User: The target is a fungal Killer toxin Kp4 domain-containing protein: MHFTTLIASAVLALGVSAEGINCHGSSNCANAGFKLTGLLRTAQDLNDNKWYYNGQHIACWQALDKTGFCAFLQNTGGLPGKDIKKLLQELVNHGCAKCGSVPAFYPSDNDIKSHGMLTVNYVSKTNCNGLC

The starting binder is an antibody Fv: VH: QVQLVQSGAEVKKPGASVKVSCKVSGYTFGSYEVHWVRQAPGKGLEWMGGFDVLFSTAIYAQKFQGRVTMTEDTSTDTAYMELSSLRSEDTAVYYCATEDWLSPIKGALLPWGRGTLVTVSS VL: QSALTQPPSASGSPGQSVTISCTGTSSDIGGYNFVSWYQQHPGKAPKLMIYEVSKRPSGVPDRFSGSKSGNTASLTVSGLQAEDEADYYCSSFVVGEDIFVFGTGTKVTVL

Structure prediction before any mutation:
């Protein structure tokens, strides 16, 4: 009973979303073979200083038929590999098992309209310009 | 709020083509798919194919492979379905419907356009 | 892709329950938990009533329920009301193929 009043006050004080991460994606993300932790492990080989731009398949888990799951940027000015690794780790820490999106400036500024996001999702035709 | 606004009814002759439009508003960043489903008069729903807006890739139902093209114009957020070599049995209401990657609703289509009647007659 | 099989019609009196079956194969209904149900009134677009076998979108009353066993999914409409008179379609999404398969449709009549 007493904590209900305090929670209401704290909610009104928040001007910035505390979360900003989601674990959503294509319905194909229910693929039994793909795991986000595996993609994170592959991504450890990214060059920290190489820059990636929107729509590039940065790191992928690729099936035999060249479908798969890739990390890619949306609505960013580009990000270096060290930031990609950090953001992928944030998806895993949040509890995403397969797919999801994290704001590019997570957690300090979760406005994806301003800064964009890193997304892991299904891709029907992978191109391994990054890591596979 | 997501809205799908479809082009108006069309009357075509056999052998012609039709191009139905679906203007999509309320999504951002291309994080959705547009699917096309048709329904002949008195018949059930039939999936025609889907289009990944972000990567501009389409998957077509085998029945329509070779006759259907699905595209999108990112400058106007308008999806298109073009069906060629029309026959009388292509008379149907053609719906666009979406799958939102950021929605918790999976394996289903929501929302739907109101449909576009295409009549193929001599 | 073969359509999912539904009975062509079902009926009940107000307040009763109606259950509609949707039978597929191990490659669709039996293989994935992506079964959906759509309600369609004449002249209207389909409306999503159930997704992921048994989940309801916001605004769909809990008298609509879904389940599956093996290769057969079911929609149950309890407390039948006049506005429930419509066509009902099941669908299955096949993971990895990005393919939707629709059922043959069931016309529900409220007596």
């Amino acid at each position: 009973m007493h904590f209900t009043t305090l929670i209401a006050s704290a909610v009104l004080a928040l001007g910035v979303s505390a979360e900003g991460i989601n674990c959503h994606g294509s319905s194909n993300c229910a693929n039994a073979g793909f795991k986000l932790t595996g993609l994170l492990r592959t991504a450890q080989d990214l060059n920290d200083n190489k820059w990636y731009y929107n729509g590039q398949h940065i790191a992928c888990w690729q099936a035999l038929d060249k479908t798969g799951f890739c990390a890619f940027l949306q609505n960013t000015g580009g990000l270096p590999g060290k930031d990609i690794k950090k953001l992928l780790q944030e998806l895993v820490n949040h509890g995403c098992a397969k797919c999801g999106s994290v704001p590019a400036f997570y957690p300090s500024d979760n406005d994806i309209k301003s800064h964009g996001m890193l997304t892991v999702n299904y891709v029907s035709k992978t191109n391994c310009n990054g890591l596979c | 709020q997501v809205q799908l606004v479809q082009s108006g009814a069309e009357v075509k002759k056999p052998g012609a083509s039709v191009k139905v439009s679906c203007k999509v508003s309320g999504y951002t960043f291309g994080s959705y798919e547009v699917h096309w489903v048709r329904q002949a008069p008195g018949k059930g729903l039939e999936w025609m194919g889907g289009f990944d807006v972000l990567f501009s890739t389409a998957i077509y139902a085998q029945k329509f492979q070779g006759r259907v093209t699905m595209t999108e114009d990112t400058s106007t957020d308008t999806a298109y379905m073009e069906l060629s070599s029309l026959r009388s049995e292509d008379t149907a209401v053609y719906y666009c419907a979406t799958e939102d990657w950021l929605s918790p609703i999976k394996g289903a289509l929501l929302p739907w356009g109101r449909g576009t009647l295409v009549t193929v007659s001599s | 892709q073969s359509a999912l099989t539904q009975p062509p019609s079902a009926s009940g009196s107000p307040g009763q329950s109606v259950t509609i079956s949707c039978t597929g194969t191990s490659s669709d209904i039996g293989g994935y938990n992506f079964v959906s149900w759509y309600q369609q009134h004449p002249g209207k677009a389909p409306k999503l009533m159930i997704y992921e076998v048994s989940k309801r979108p916001s605004g769909v009353p809990d008298r609509f329920s879904g389940s599956k066993s093996g290769n057969t999914a079911s929609l149950t409409v309890s407390g039948l009301q006049a506005e429930d008179e419509a066509d009902y379609y099941c669908s299955s999404f096949v993971v990895g193929e990005d393919i939707f398969v629709f059922g043959t449709g069931t016309k529900v009549t409220v007596l």

Where does it sit?

Model: All structures and outcomes here are computed predictions, not measurements. Numbering runs sequentially along each chain rather than following an antibody scheme.

VH F29 lies against target N75, I112, K113 and M117, while VH S31 hydrogen-bonds to target Q74. VH L54 and F55 meet target F72, on a strand. The target's loop and helix from G25 to A30 are held by CDR-H3, through VH E99, W101, K106 and G107, and by VL F34, F93, V95 and G96.

User: How would L to Y at VH position 54, together with F to I at VH position 55, change the interaction?

Model: It is predicted to weaken greatly. In CDR-H2, L54 rests on target F72, and F55 on target G55, H57, F72 and V123. The mutant has no reliable pose, so its contacts are unknown, and this pair alone cannot separate the swaps. The starting design remains the incumbent, the best so far.

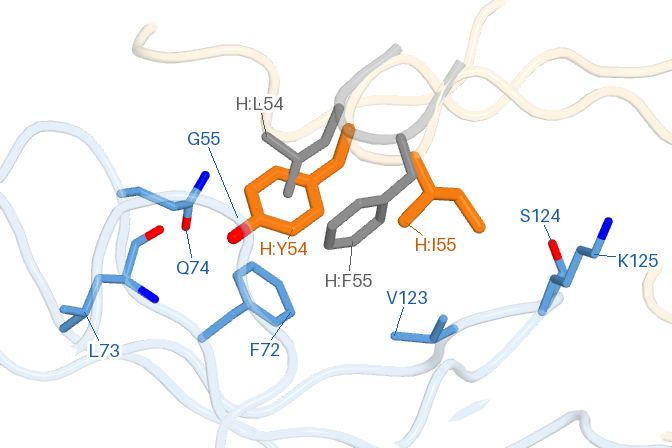
L to Y at VH position 54 and F to I at VH position 55, overlaid on the earlier pose near target G55, F72 and V123, with old side chains gray, new ones orange and target residues blue. Only one of the repeated predictions is pictured each time, with dashes for its possible hydrogen bonds; a bond that most other predictions lack is treated as absent in the text.

User: Up, down or flat: how does S to E at VH position 31 affect binding?

Model: Sharply down, in the prediction. The serine in CDR-H1 hydrogen-bonds to target Q74, whereas the mutant cannot be placed with confidence. Glutamate may be too long for that spot, and its charged end cannot donate a hydrogen bond as a hydroxyl can.

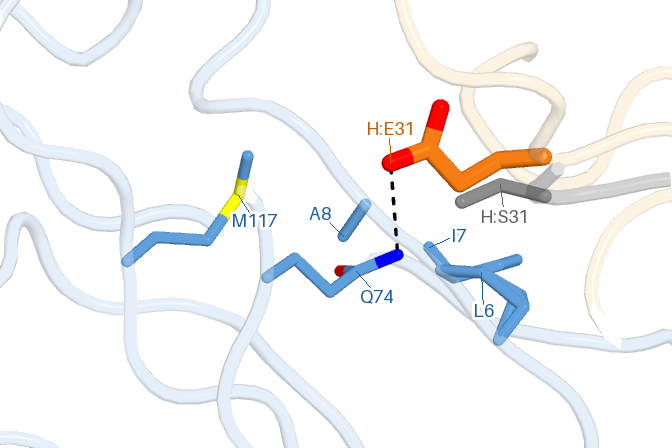
S to E at VH position 31, with target residues including Q74 and M117.

User: Does F to I at VH position 55, by itself, damage the interface?

Model: Yes, predicted binding suffers badly, and no dependable pose emerges. Branched isoleucine probably cannot cover target G55, H57, F72 and V123 as the flat ring does. This swap could account for the earlier double mutant's loss, leaving tyrosine at VH 54 unjudged.

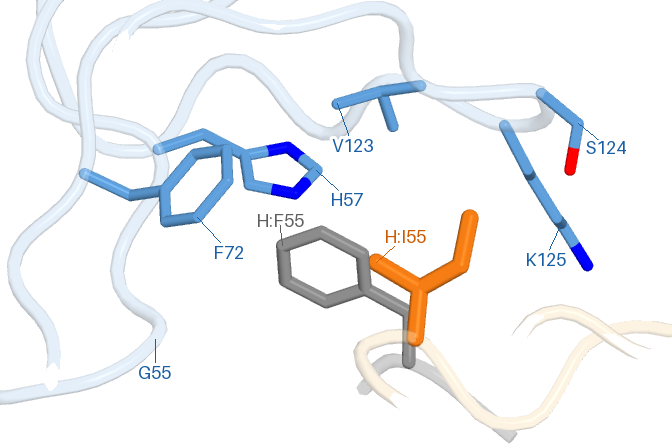
F to I at VH position 55, overlaid on the earlier pose beside target G55, H57, F72 and V123.

User: Does L to Y at VH position 102, with F to L at VL position 34, improve affinity?

Model: Yes, predicted affinity improves. VH L102 in CDR-H3 only grazes target N22, H24 and S101, while tyrosine settles against target N22 and M117. In CDR-L1, leucine merely brushes target S27 and A30, where phenylalanine packs, and VL V95 gains contact with target N31. The larger tyrosine plausibly fills spare room, but neither swap is tested alone. Both enter the new incumbent.

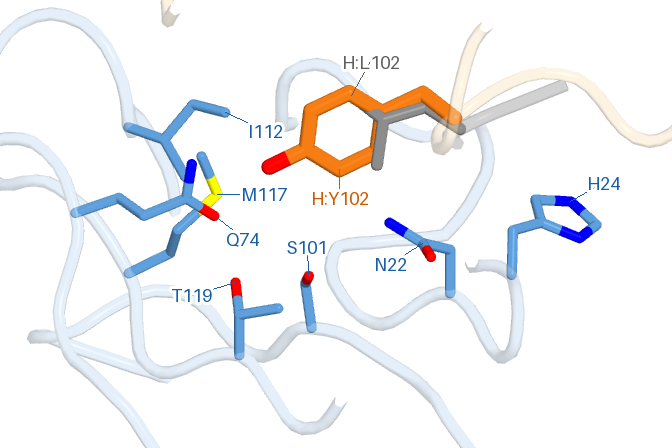
L to Y at VH position 102, with target N22, H24, S101 and M117.

User: How would L to P at VH position 54 change the interaction?

Model: It would be expected to weaken it severely. Leucine leans on target F72, and the proline mutant has no trustworthy placement. Proline offers less reach and restricts the backbone, which may distort CDR-H2 right beside VH F55.

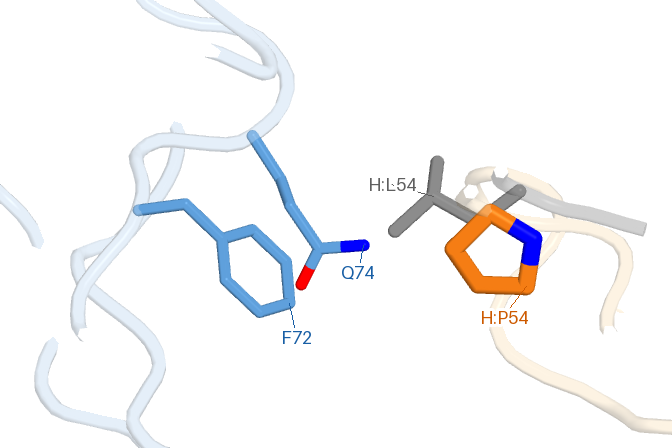
L to P at VH position 54, with target F72 and Q74.

User: Is binding up, down or flat with F to E at VL position 93?

Model: Far down, as modelled. This CDR-L3 ring lies against target S27 and N28 in the helix. The mutant's pose is unresolved, but trading a packed ring for a charge that prefers water is likely costly.

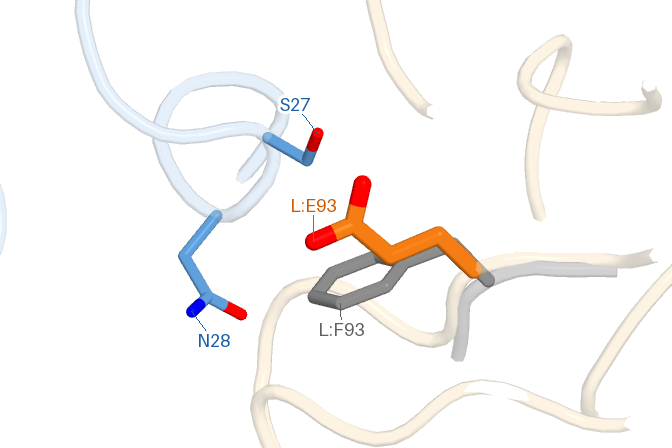
F to E at VL position 93, overlaid on the earlier pose by target S27 and N28.

User: Can you tell me whether F to I at VH position 55, plus Y to R at VH position 102, damages the interface?

Model: Yes, computed binding suffers heavily. The incumbent sets one ring against the target's F72 patch and the other against target N22 and M117. The mutant loses both rings and finds no convincing pose. Since the isoleucine is already harmful alone, arginine's effect is unknown.

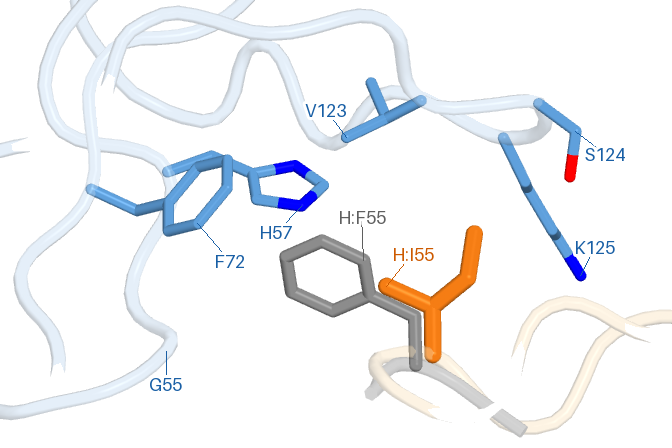
F to I at VH position 55, overlaid on the earlier pose near target H57, F72 and V123.

User: Does G to S at VL position 96 improve affinity?

Model: No, predicted affinity drops steeply. The glycine backbone in CDR-L3 hydrogen-bonds to target N28; with serine, the binder's placement is uncertain. Glycine allows backbone angles that other residues resist, so even a small side chain may disturb this loop.

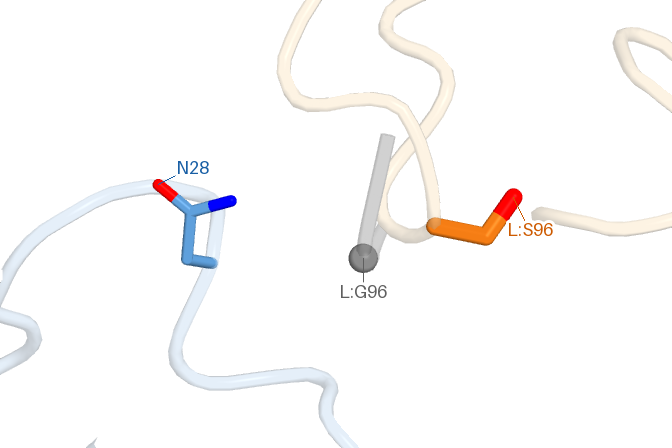
G to S at VL position 96, with target N28.

User: How would W to L at VH position 101 change the interaction?

Model: It would weaken it greatly, according to the prediction. W101 in CDR-H3 covers target G25, S26 and N121, and its backbone bonds to that of target G25. The mutant yields no reliable pose. Leucine keeps the same backbone groups, so the missing broad ring is the likelier cause.

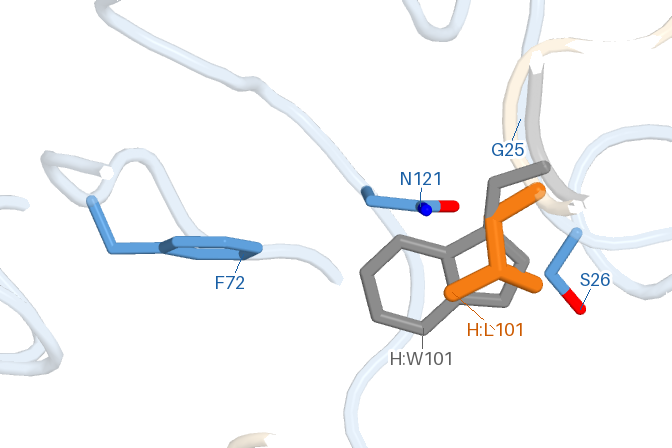
W to L at VH position 101, with target G25, S26, F72 and N121.

User: Up, down or flat for F to Y at VH position 55 with I to T at VH position 59?

Model: Down, by a large predicted margin. VH F55 sits among target G55, H57, F72 and V123, while VH I59 just skims target S124. The mutant's contacts cannot be read with confidence. The added hydroxyl may crowd the patch, or threonine may unsettle CDR-H2; the two effects cannot be separated.

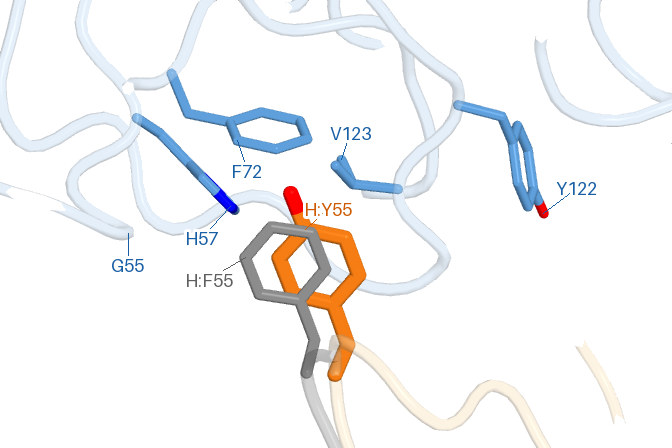
F to Y at VH position 55, with target G55, H57, F72 and V123.

User: Does T to D at VH position 28 damage the interface?

Model: No, predicted binding benefits greatly. Threonine in CDR-H1 has no consistent target contact, while aspartate just reaches target K113 on a helix. Elsewhere, VH L54 gains packing on target Q74, and VH F55 loses it on target V123. Attraction between opposite charges is a reasonable inference, though such light contact does not fully explain so large a gain. The swap joins the incumbent.

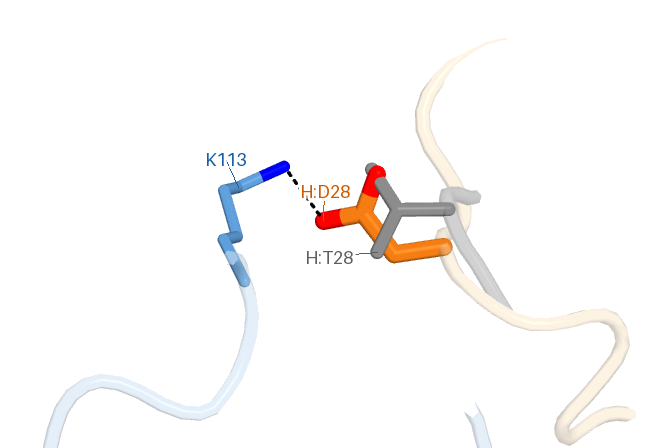
T to D at VH position 28, with target K113.

User: Does S to H at VH position 103 improve affinity?

Model: No, modelled affinity falls a long way. This CDR-H3 serine hardly meets target H24, and the mutant has no settled pose, so contacts do not explain the loss. Histidine may be too bulky for the loop's shape.

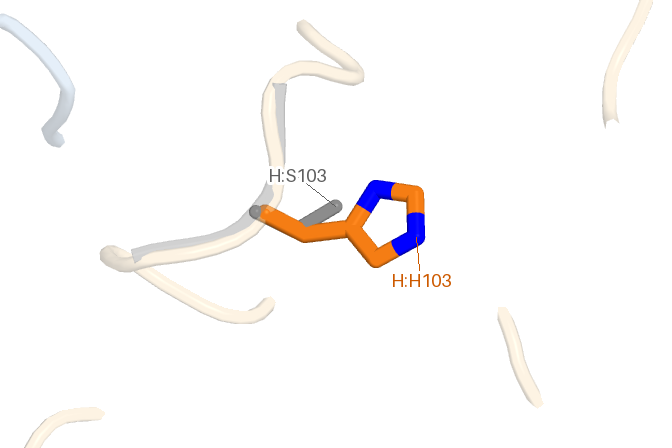
S to H at VH position 103, with no target residue near enough to draw.

User: How would L to F at VH position 54 change the interaction?

Model: It is predicted to strengthen it. Phenylalanine keeps leucine's contacts with target F72 and Q74 and extends to target G55, while VH F55 regains target V123. A larger, flat hydrophobe seems to suit the surface around the target's own ring. This mutant becomes the incumbent.

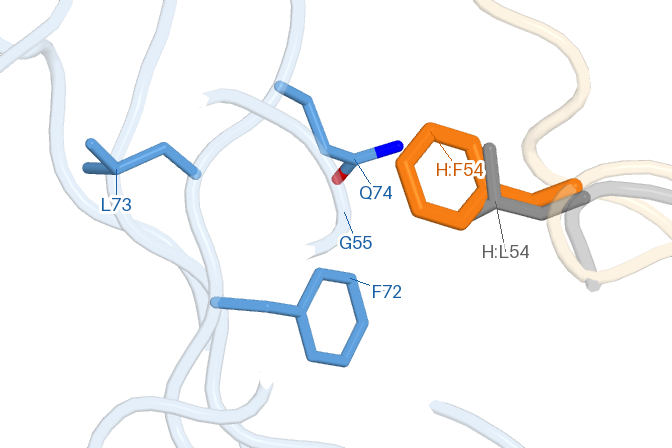
L to F at VH position 54, with target G55, F72, L73 and Q74.

User: Up, down or flat: what do P to R at VH position 104 and D to Y at VL position 98 do to binding?

Model: Predicted binding goes far down. In the incumbent, VH P104 brushes target H24, while VL D98 hydrogen-bonds to target N28 and rests on target Y122. No credible pose appears for the mutant. Losing proline may loosen CDR-H3, or tyrosine may break the aspartate's bond, but neither swap is isolated.

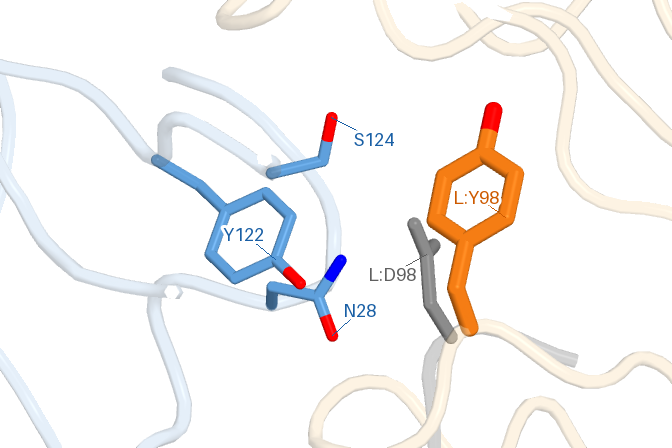
D to Y at VL position 98, overlaid on the earlier pose near target N28, Y122 and S124.

User: Which design comes out best overall?

Model: The last incumbent: VH: QVQLVQSGAEVKKPGASVKVSCKVSGYDFGSYEVHWVRQAPGKGLEWMGGFDVFFSTAIYAQKFQGRVTMTEDTSTDTAYMELSSLRSEDTAVYYCATEDWYSPIKGALLPWGRGTLVTVSS VL: QSALTQPPSASGSPGQSVTISCTGTSSDIGGYNLVSWYQQHPGKAPKLMIYEVSKRPSGVPDRFSGSKSGNTASLTVSGLQAEDEADYYCSSFVVGEDIFVFGTGTKVTVL

It carries T to D at VH position 28, L to F at VH position 54, L to Y at VH position 102 and F to L at VL position 34. It is predicted to bind far better than the start, with a confidently modelled interface. There, VH D28 forms a salt bridge with target K113, and VH Y102 hydrogen-bonds to target Q74 while lying against target N22, S101 and M117.

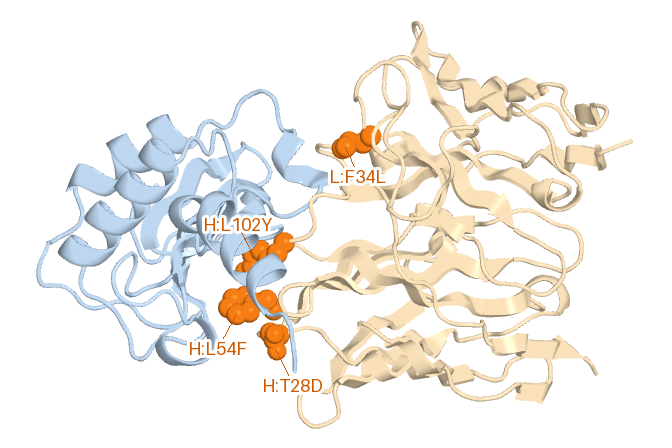
The whole final complex, with the target pale blue, the binder pale orange and side chains that differ from the start as orange spheres.

User: What does this target want from a binder?

Model: The predictions favor aromatic packing around target F72, from phenylalanines at VH 54 and 55 and tryptophan at VH 101, plus an acidic residue at VH 28 facing target K113. Tyrosine at VH 102 is favored in company with leucine at VL 34. Around target S27 and N28, they favor keeping VL F93, G96 and probably D98. VH F29, E99, K106 and G107 and VL V95 also carry the modelled interface, though no swap tests them.

They argue against isoleucine at VH 55, leucine at VH 101, proline at VH 54 and glutamate at VL 93. Small residues look best left small at VH 31, VH 103 and VL 96, where each larger replacement tried sharply lowers predicted binding.